A leucine on a strand of the target offers a binder both a greasy side chain to lean on and a backbone to hydrogen-bond with. It belongs to a GIY-YIG domain-containing protein from Desulfovibrionaceae, and our binder is a nanobody. All the structures and binding effects here are predicted by computer, not measured in a laboratory.

The target: MTPDSWQVYLLECADGTLYCGITCDMERRLAQHNGAAPGGARYTRGRRPVRLLASRACSCKADALRLECAIKAKPRHAKITFLLEGEKKQC

The starting nanobody: EVQLLESGGGEVQPGGSLRLSCAASGFTFSNYAMHWYRQAPGKQREWVSTISAIGNTYYASSVKGRFTISRDNAKNTLYLQMSSLRAEDTAVYYCAKPALHVLPGESYAYWGQGTLVTVKP

This is the structural model for those sequences.
Amino acid sequence: MTPDSWQVYLLECADGTLYCGITCDMERRLAQHNGAAPGGARYTRGRRPVRLLASRACSCKADALRLECAIKAKPRHAKITFLLEGEKKQC
Amino acid sequence: EVQLLESGGGEVQPGGSLRLSCAASGFTFSNYAMHWYRQAPGKQREWVSTISAIGNTYYASSVKGRFTISRDNAKNTLYLQMSSLRAEDTAVYYCAKPALHVLPGESYAYWGQGTLVTVKP
Repeated sequence: MTPDSWQVYLLECADGTLYCGITCDMERRLAQHNGAAPGGARYTRGRRPVRLLASRACSCKADALRLECAIKAKPRHAKITFLLEGEKKQC
Repeated sequence: EVQLLESGGGEVQPGGSLRLSCAASGFTFSNYAMHWYRQAPGKQREWVSTISAIGNTYYASSVKGRFTISRDNAKNTLYLQMSSLRAEDTAVYYCAKPALHVLPGESYAYWGQGTLVTVKP
């Protein structure tokens, strides 16, 4: 019995740029990025507030890391399409 | 208690147009990106379109140029204007709000009940 799936997420920052990450706890991660809890990221600190744009559940951390890497390599306009139109369903 | 109620579905001829609405309540609508998804019989739900909290719009490749997503934050309402409809657009269309808590076996979004769009062959 595996706990919650890992998620790959995209945040929209206040300046309109996108931040990609992974987490198993989206509520906590979003609080960290916005400064309501410690452990945010340098990129988002200067671009608050950040808001959840989209996320996708993965069945394991390895797939989440792989998808995150692929999304980070995409230009801004293609990131959400790649995240949400993706055809991969397996770990 | 997040509530999403889609409406505006119906039958339409190929090349026709429909406008879907989604009435939202139970959350601060203007703070969230909102999505449209659809599910044809026997298929998995697929992403259609997204509008961000600040108004940026995104579309699946299969609908880009034919569908327009919009929102009215004063009315807590999400819209999808569909034009140049094709038989492959036949599906139940769902409004979706991102969920921050994803429990085992649940999707990462809150969903409405759906509204059926049928494009007659």

Numbering is sequential along each chain, not by an antibody scheme. That leucine is the target's Leu53, met by the binder's CDR1 and CDR2 loops. CDR2 also reaches target Glu12, CDR3 reaches the helix bearing target Glu27, and the framework rests against the target's helix from Ile80 to Glu85. Every swap is made in the binder and judged against the current lead, initially the starting nanobody.

What happens to binding if we go with leucine in place of Ile54? It is predicted to improve. Both side chains lie against target Glu12, but with leucine this CDR2 position adds a backbone hydrogen bond to it, while binder Tyr58 loses its bond to target Arg76. Moving the side chain's branch outward may let the backbone settle closer. This design becomes the current lead.

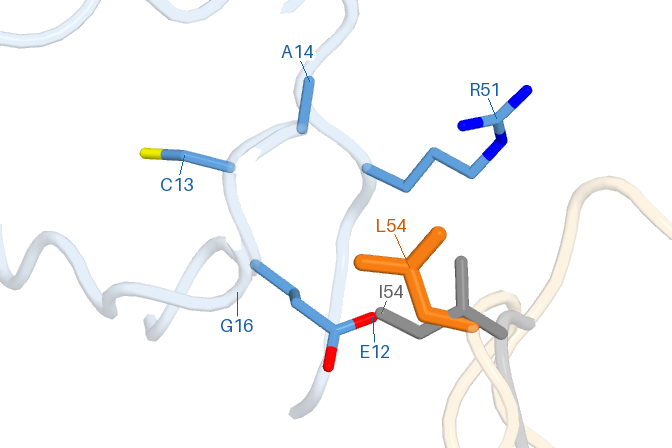
Leucine (new, orange) in place of Ile54 (old, gray), with target Glu12, Cys13 and Ala14 in blue. In every panel, a dashed line is a polar contact in that particular model; the text goes by what most predictions agree on, which may be fewer bonds.

True or false: histidine in place of Tyr58, with valine in place of Ala99, makes a weaker binder? False; predicted binding barely shifts. In CDR2, histidine keeps tyrosine's contact with target Ile80 but gives up Leu53, apparently a tolerable loss. Position 99, in CDR3, only grazes target Leu52 either way. The lead stands.

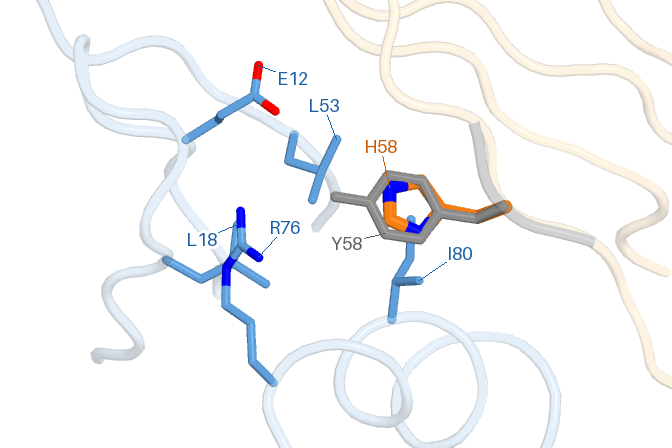
Histidine in place of Tyr58, near target Leu53, Arg76 and Ile80.

Excuse the basic question, but what do leucine in place of Val102 and asparagine in place of Ser107 do to affinity? They leave the computed affinity about where it was. In CDR3, position 102 trades a faint touch on target Gln7 and Ala57 for one on Ser5, and 107 has no lasting partner. Neither swap is kept.

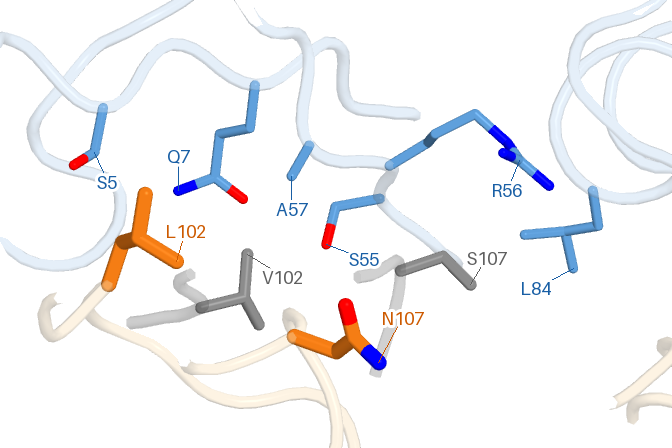
Leucine in place of Val102 and asparagine in place of Ser107, with target Ser5, Gln7 and Ala57.

Does the design with methionine in place of Tyr58 still hold onto the target as well? No, it is predicted to hold less well, and is dropped. Methionine still meets target Leu53 and Ile80, but binder Ser61 loses its hydrogen bonds to target Glu85. Perhaps a flexible chain braces the neighboring framework less well than a ring.

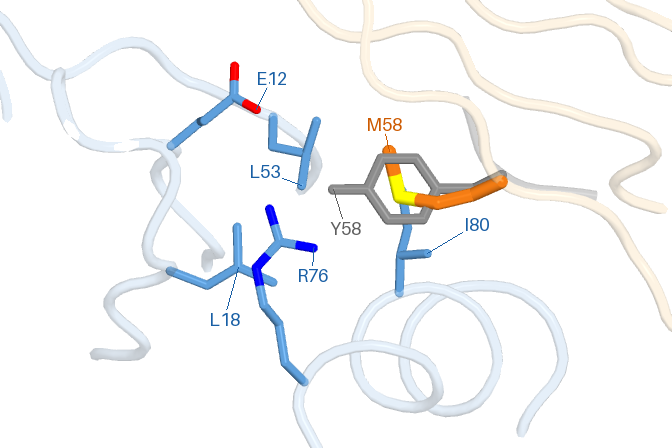
Methionine in place of Tyr58, beside target Leu53 and Ile80.

Is binding enhanced by tryptophan in place of both Tyr58 and Ala99? No, the prediction is essentially unaltered, and so is the lead. The larger ring at 58 covers target Leu53 and Ile80 as tyrosine does, which suggests that other aromatics can serve. For all its bulk, tryptophan at 99 still only skims target Leu52.

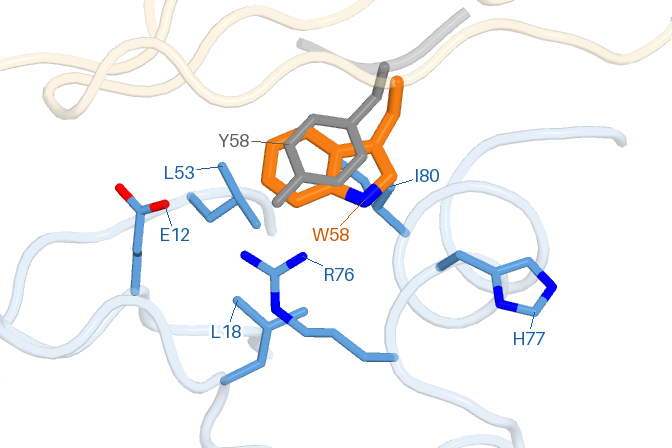
Tryptophan in place of Tyr58, with target Leu53, His77 and Ile80.

What happens with alanine in place of Pro104 and serine in place of Glu106? Nothing really; modelled binding is roughly unchanged, and neither is retained. Position 104 goes from brushing target Asp4 to brushing Thr2 and Ser5, while 106 stays unengaged. This stretch of CDR3 seems peripheral.

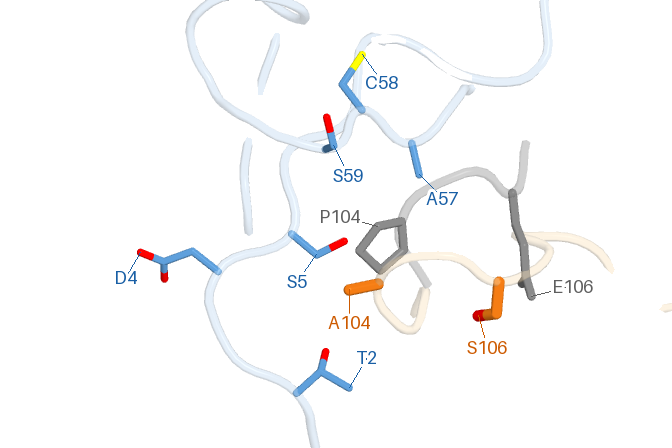
Alanine in place of Pro104 and serine in place of Glu106, with target Thr2, Asp4 and Ser5.

True or false: leucine in place of Tyr58 weakens binding? True, predicted binding is far weaker, so tyrosine stays. Leucine reaches target Ile80 but not Leu53, and binder Ser61 again loses its hydrogen bonds to target Glu85. Since the histidine design also gives up Leu53 without harm, the missing flat ring and the disturbed Ser61 are the likelier causes.

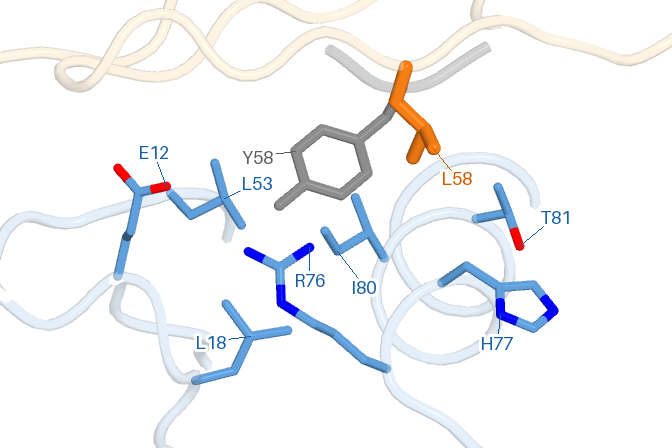
Leucine in place of Tyr58, with target Leu53, Ile80 and Thr81.

A simple question: what does asparagine in place of Ser107 do to affinity on its own? In the model, next to nothing. Neither polar side chain makes a stable contact with the target, so there is little to gain or lose. The current lead keeps serine.

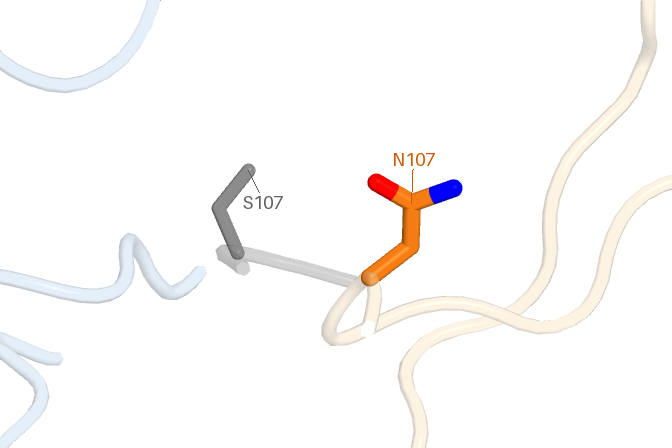
Asparagine in place of Ser107, with the old binder laid onto the new pose and no target residue near enough to draw.

With glutamate in place of Gly105 and leucine in place of Tyr108, does the nanobody hold on as well as before? Yes, and it is predicted to hold even better. In the current lead, Tyr108 has no settled contact, whereas leucine nestles against the target's strands at Gln7, Ser55, Arg56 and Ala57. Position 105, also in CDR3, engages nothing before or after, and binder Ser61 loses its side-chain bond to target Glu85. The contacts point to the compact leucine, though this design cannot separate the swaps. Both go into the lead.

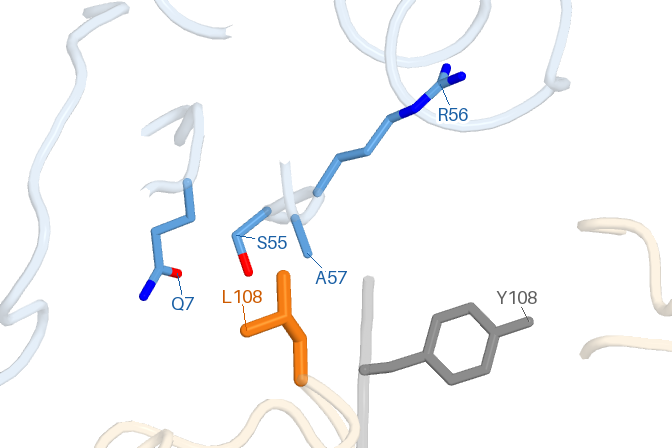
Leucine in place of Tyr108, with target Gln7, Ser55, Arg56 and Ala57.

Is binding enhanced by lysine in place of His101 together with tyrosine in place of Ala109? Yes, computed binding is enhanced, and both CDR3 swaps are carried forward. Lysine lies against target Glu27 without histidine's hydrogen bond. Where alanine has no firm contact, tyrosine rests on target Ser55 and hydrogen-bonds to its backbone. Binder Leu100 also gains a backbone-to-backbone bond with target Glu27, and binder Ser61 regains its side-chain bond to target Glu85. Either swap, or both, could be responsible.

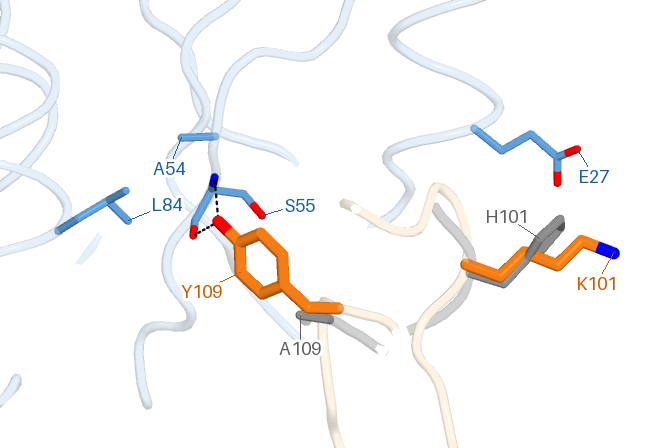
Tyrosine in place of Ala109 and lysine in place of His101, with target Glu27 and Ser55.

What happens if we go with methionine in place of Ser52? Predicted binding gets weaker, so serine remains. This CDR2 serine hydrogen-bonds to target Glu12, which methionine merely presses against. Binder Asn56 also loses its bond to Glu12, and binder His35 and Thr50 part from target Ala54 and Ile80, respectively. New contacts, from the backbone of binder Ala53 to target Glu12 and from binder Tyr58 to target His77, do not compensate. The longer chain probably crowds a snug polar spot.

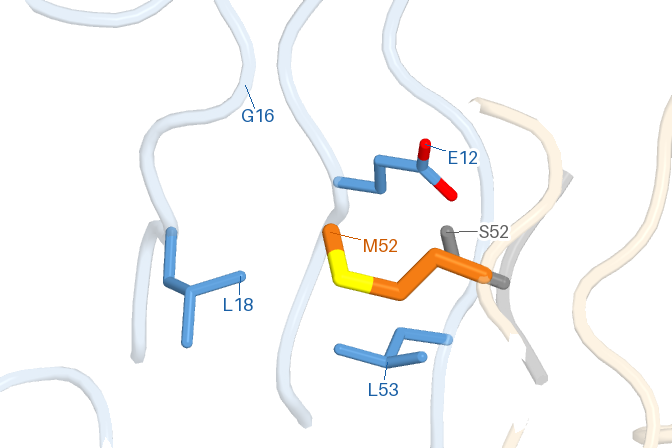
Methionine in place of Ser52, with target Glu12, Leu18 and Leu53.

True or false: phenylalanine in place of His35 makes a weaker binder? True, by prediction, and the swap is discarded. This CDR1 histidine hydrogen-bonds to the backbone of target Leu53. Phenylalanine keeps the contact with target Ala54 and adds Leu84, but has no ring nitrogen to make that bond, which plausibly explains the decline. Binder Pro98 and Leu108 also slip off target Leu52 and Gln7, respectively.

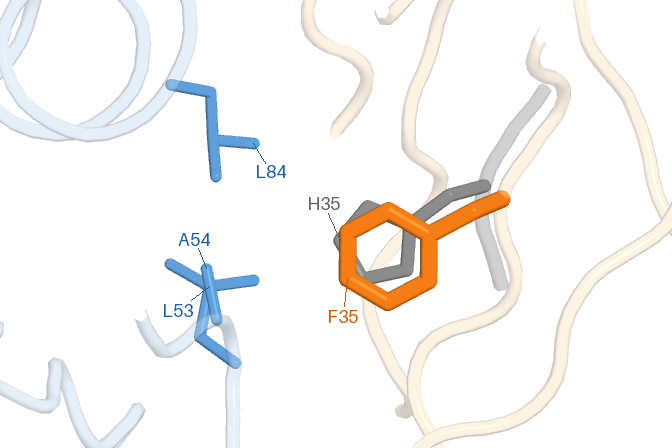
Phenylalanine in place of His35, with target Leu53, Ala54 and Leu84.

Forgive an elementary question, but what do isoleucine in place of Leu54 and tyrosine in place of Leu108 do to affinity? They are expected to reduce it. Position 54 loses its backbone bond to target Glu12, although binder Tyr58 recovers its bond to target Arg76. Tyrosine at 108 touches target Gln7 and Ala57 but misses Ser55 and Arg56. Either loss may contribute, and the lead keeps both leucines.

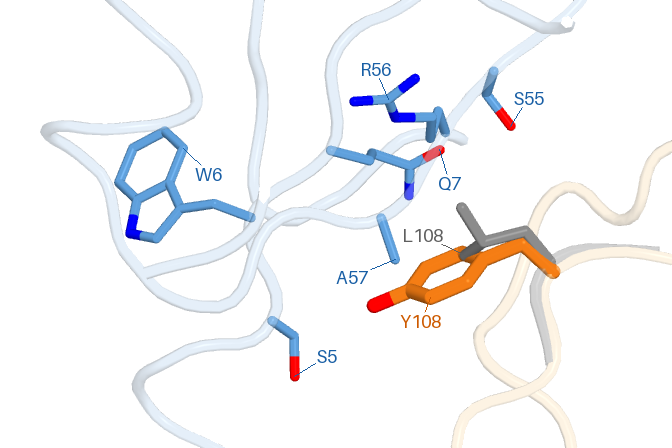
Tyrosine in place of Leu108, with target Gln7, Ser55, Arg56 and Ala57.

Does the design with asparagine in place of Lys101 still hold on as well? Yes, about as well in the prediction. Neutral asparagine sits against target Glu27 just as lysine does, so a positive charge appears unnecessary here. Lysine stays in the lead.

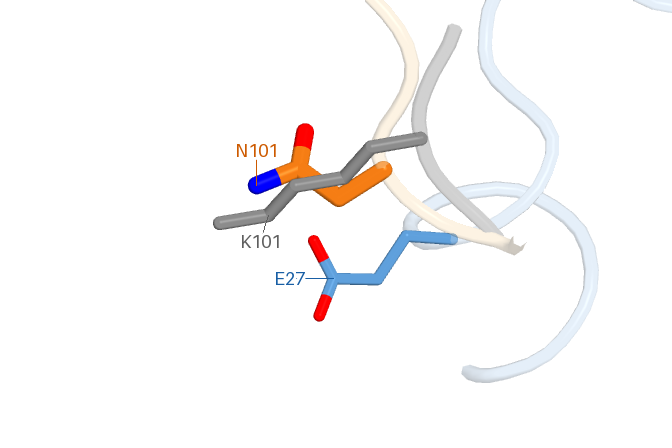
Asparagine in place of Lys101, beside target Glu27.

Is binding enhanced by isoleucine in place of Leu54 plus arginine in place of Tyr58? No, predicted binding is greatly diminished, and the lead is unchanged. The model finds no reliable placement for this nanobody, so there are no new contacts to interpret. A charged, flexible arginine may suit the target's nonpolar Leu53 and Ile80 poorly, but removing Leu54 from target Glu12 could share the blame.

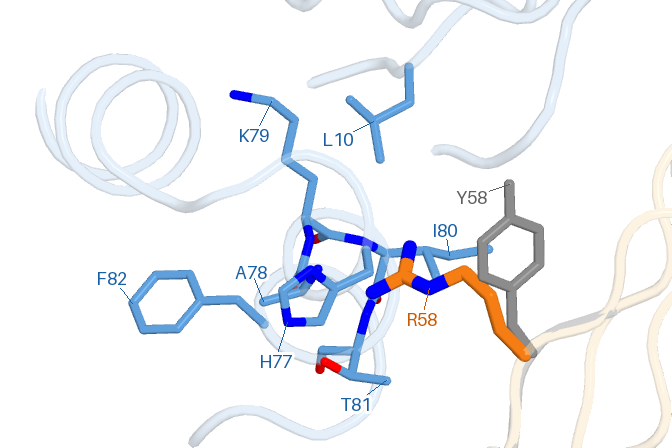
Arginine in place of Tyr58, with the variant laid onto the earlier design's pose near target His77, Ile80 and Thr81.

What happens with arginine in place of Lys101? Very little; computed binding is roughly unchanged, and the swap is not adopted. Arginine keeps the contact with target Glu27 and adds a salt bridge. The contacts do not explain why that brings no gain, though pairing charges often barely repays the cost of taking them out of water.

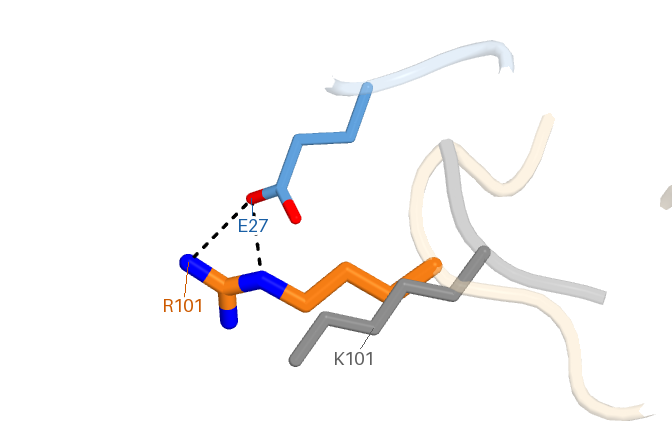
Arginine in place of Lys101, beside target Glu27.

True or false: isoleucine in place of Leu108, with alanine in place of Tyr109, weakens binding? True, modelled binding is weaker, so neither is kept. Isoleucine retains target Ser55, Arg56 and Ala57 but loses Gln7, and alanine gives up tyrosine's hold on Ser55. Binder Lys101 also leaves target Glu27. Thinner coverage of the strands is a likely cause, though each swap's share is unknown.

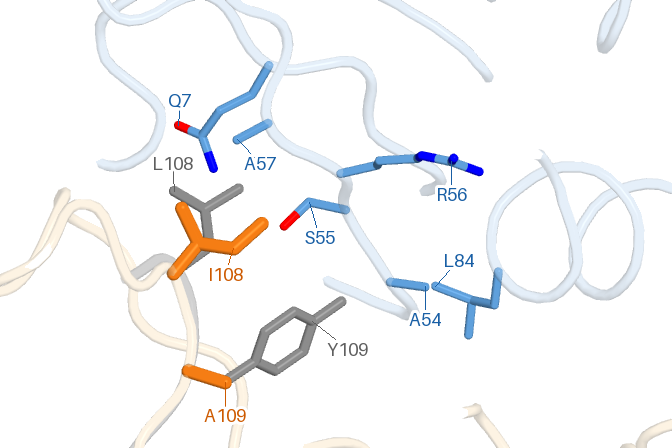
Isoleucine in place of Leu108 and alanine in place of Tyr109, with target Gln7, Ser55 and Ala57.

Another basic question: what do serine in place of Asn31 and glycine in place of Asn56 do to affinity? They are predicted to leave it much as it is, and the lead stands. Position 31, in CDR1, hardly reaches target Arg51 in either form. Glycine in CDR2 removes Asn56's hydrogen bond to target Glu12, so that bond seems dispensable.

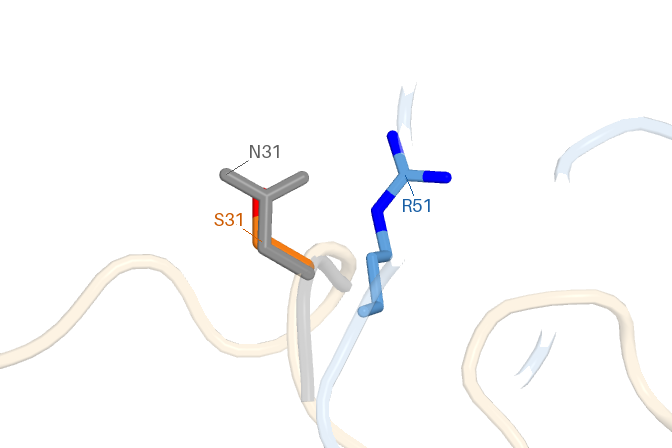
Serine in place of Asn31, near target Arg51.

The best design overall is therefore the lead carrying Leu54, Lys101, Glu105, Leu108 and Tyr109. It is predicted to bind far better than the start, with a confidently modelled interface.

Its sequence: EVQLLESGGGEVQPGGSLRLSCAASGFTFSNYAMHWYRQAPGKQREWVSTISALGNTYYASSVKGRFTISRDNAKNTLYLQMSSLRAEDTAVYYCAKPALKVLPEESLYYWGQGTLVTVKP

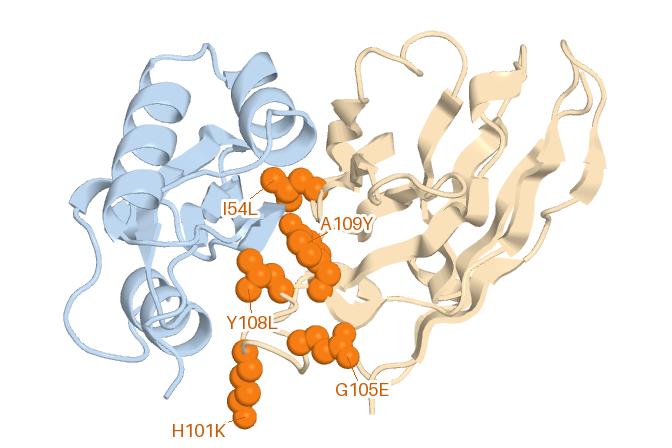
The whole final complex, target in pale blue and binder in pale orange, with side chains that differ from the start as orange spheres.

So what does this target want from a binder? At target Glu12, the predictions favor a small hydrogen-bonding serine at binder position 52 and leucine at 54. Around target Leu53 and Ile80, they favor histidine at binder position 35, bonding to the strand's backbone, and an aromatic ring at 58. Along the target's Ser55 strand, they favor leucine at binder position 108 and tyrosine at 109, though each is tested only alongside another swap. Binder Trp47, Ser61 and Leu100 contact the target's helices, but alternatives there are untested.

The predictions accept lysine, asparagine or arginine at binder position 101, and seem indifferent to the swaps tried at 31, 56, 99, 102, 104, 106 and 107. They argue against a nonaromatic chain at 58, a long nonpolar one at 52, a ring that cannot hydrogen-bond at 35, and swaps that thin CDR3's contact with the target's strands.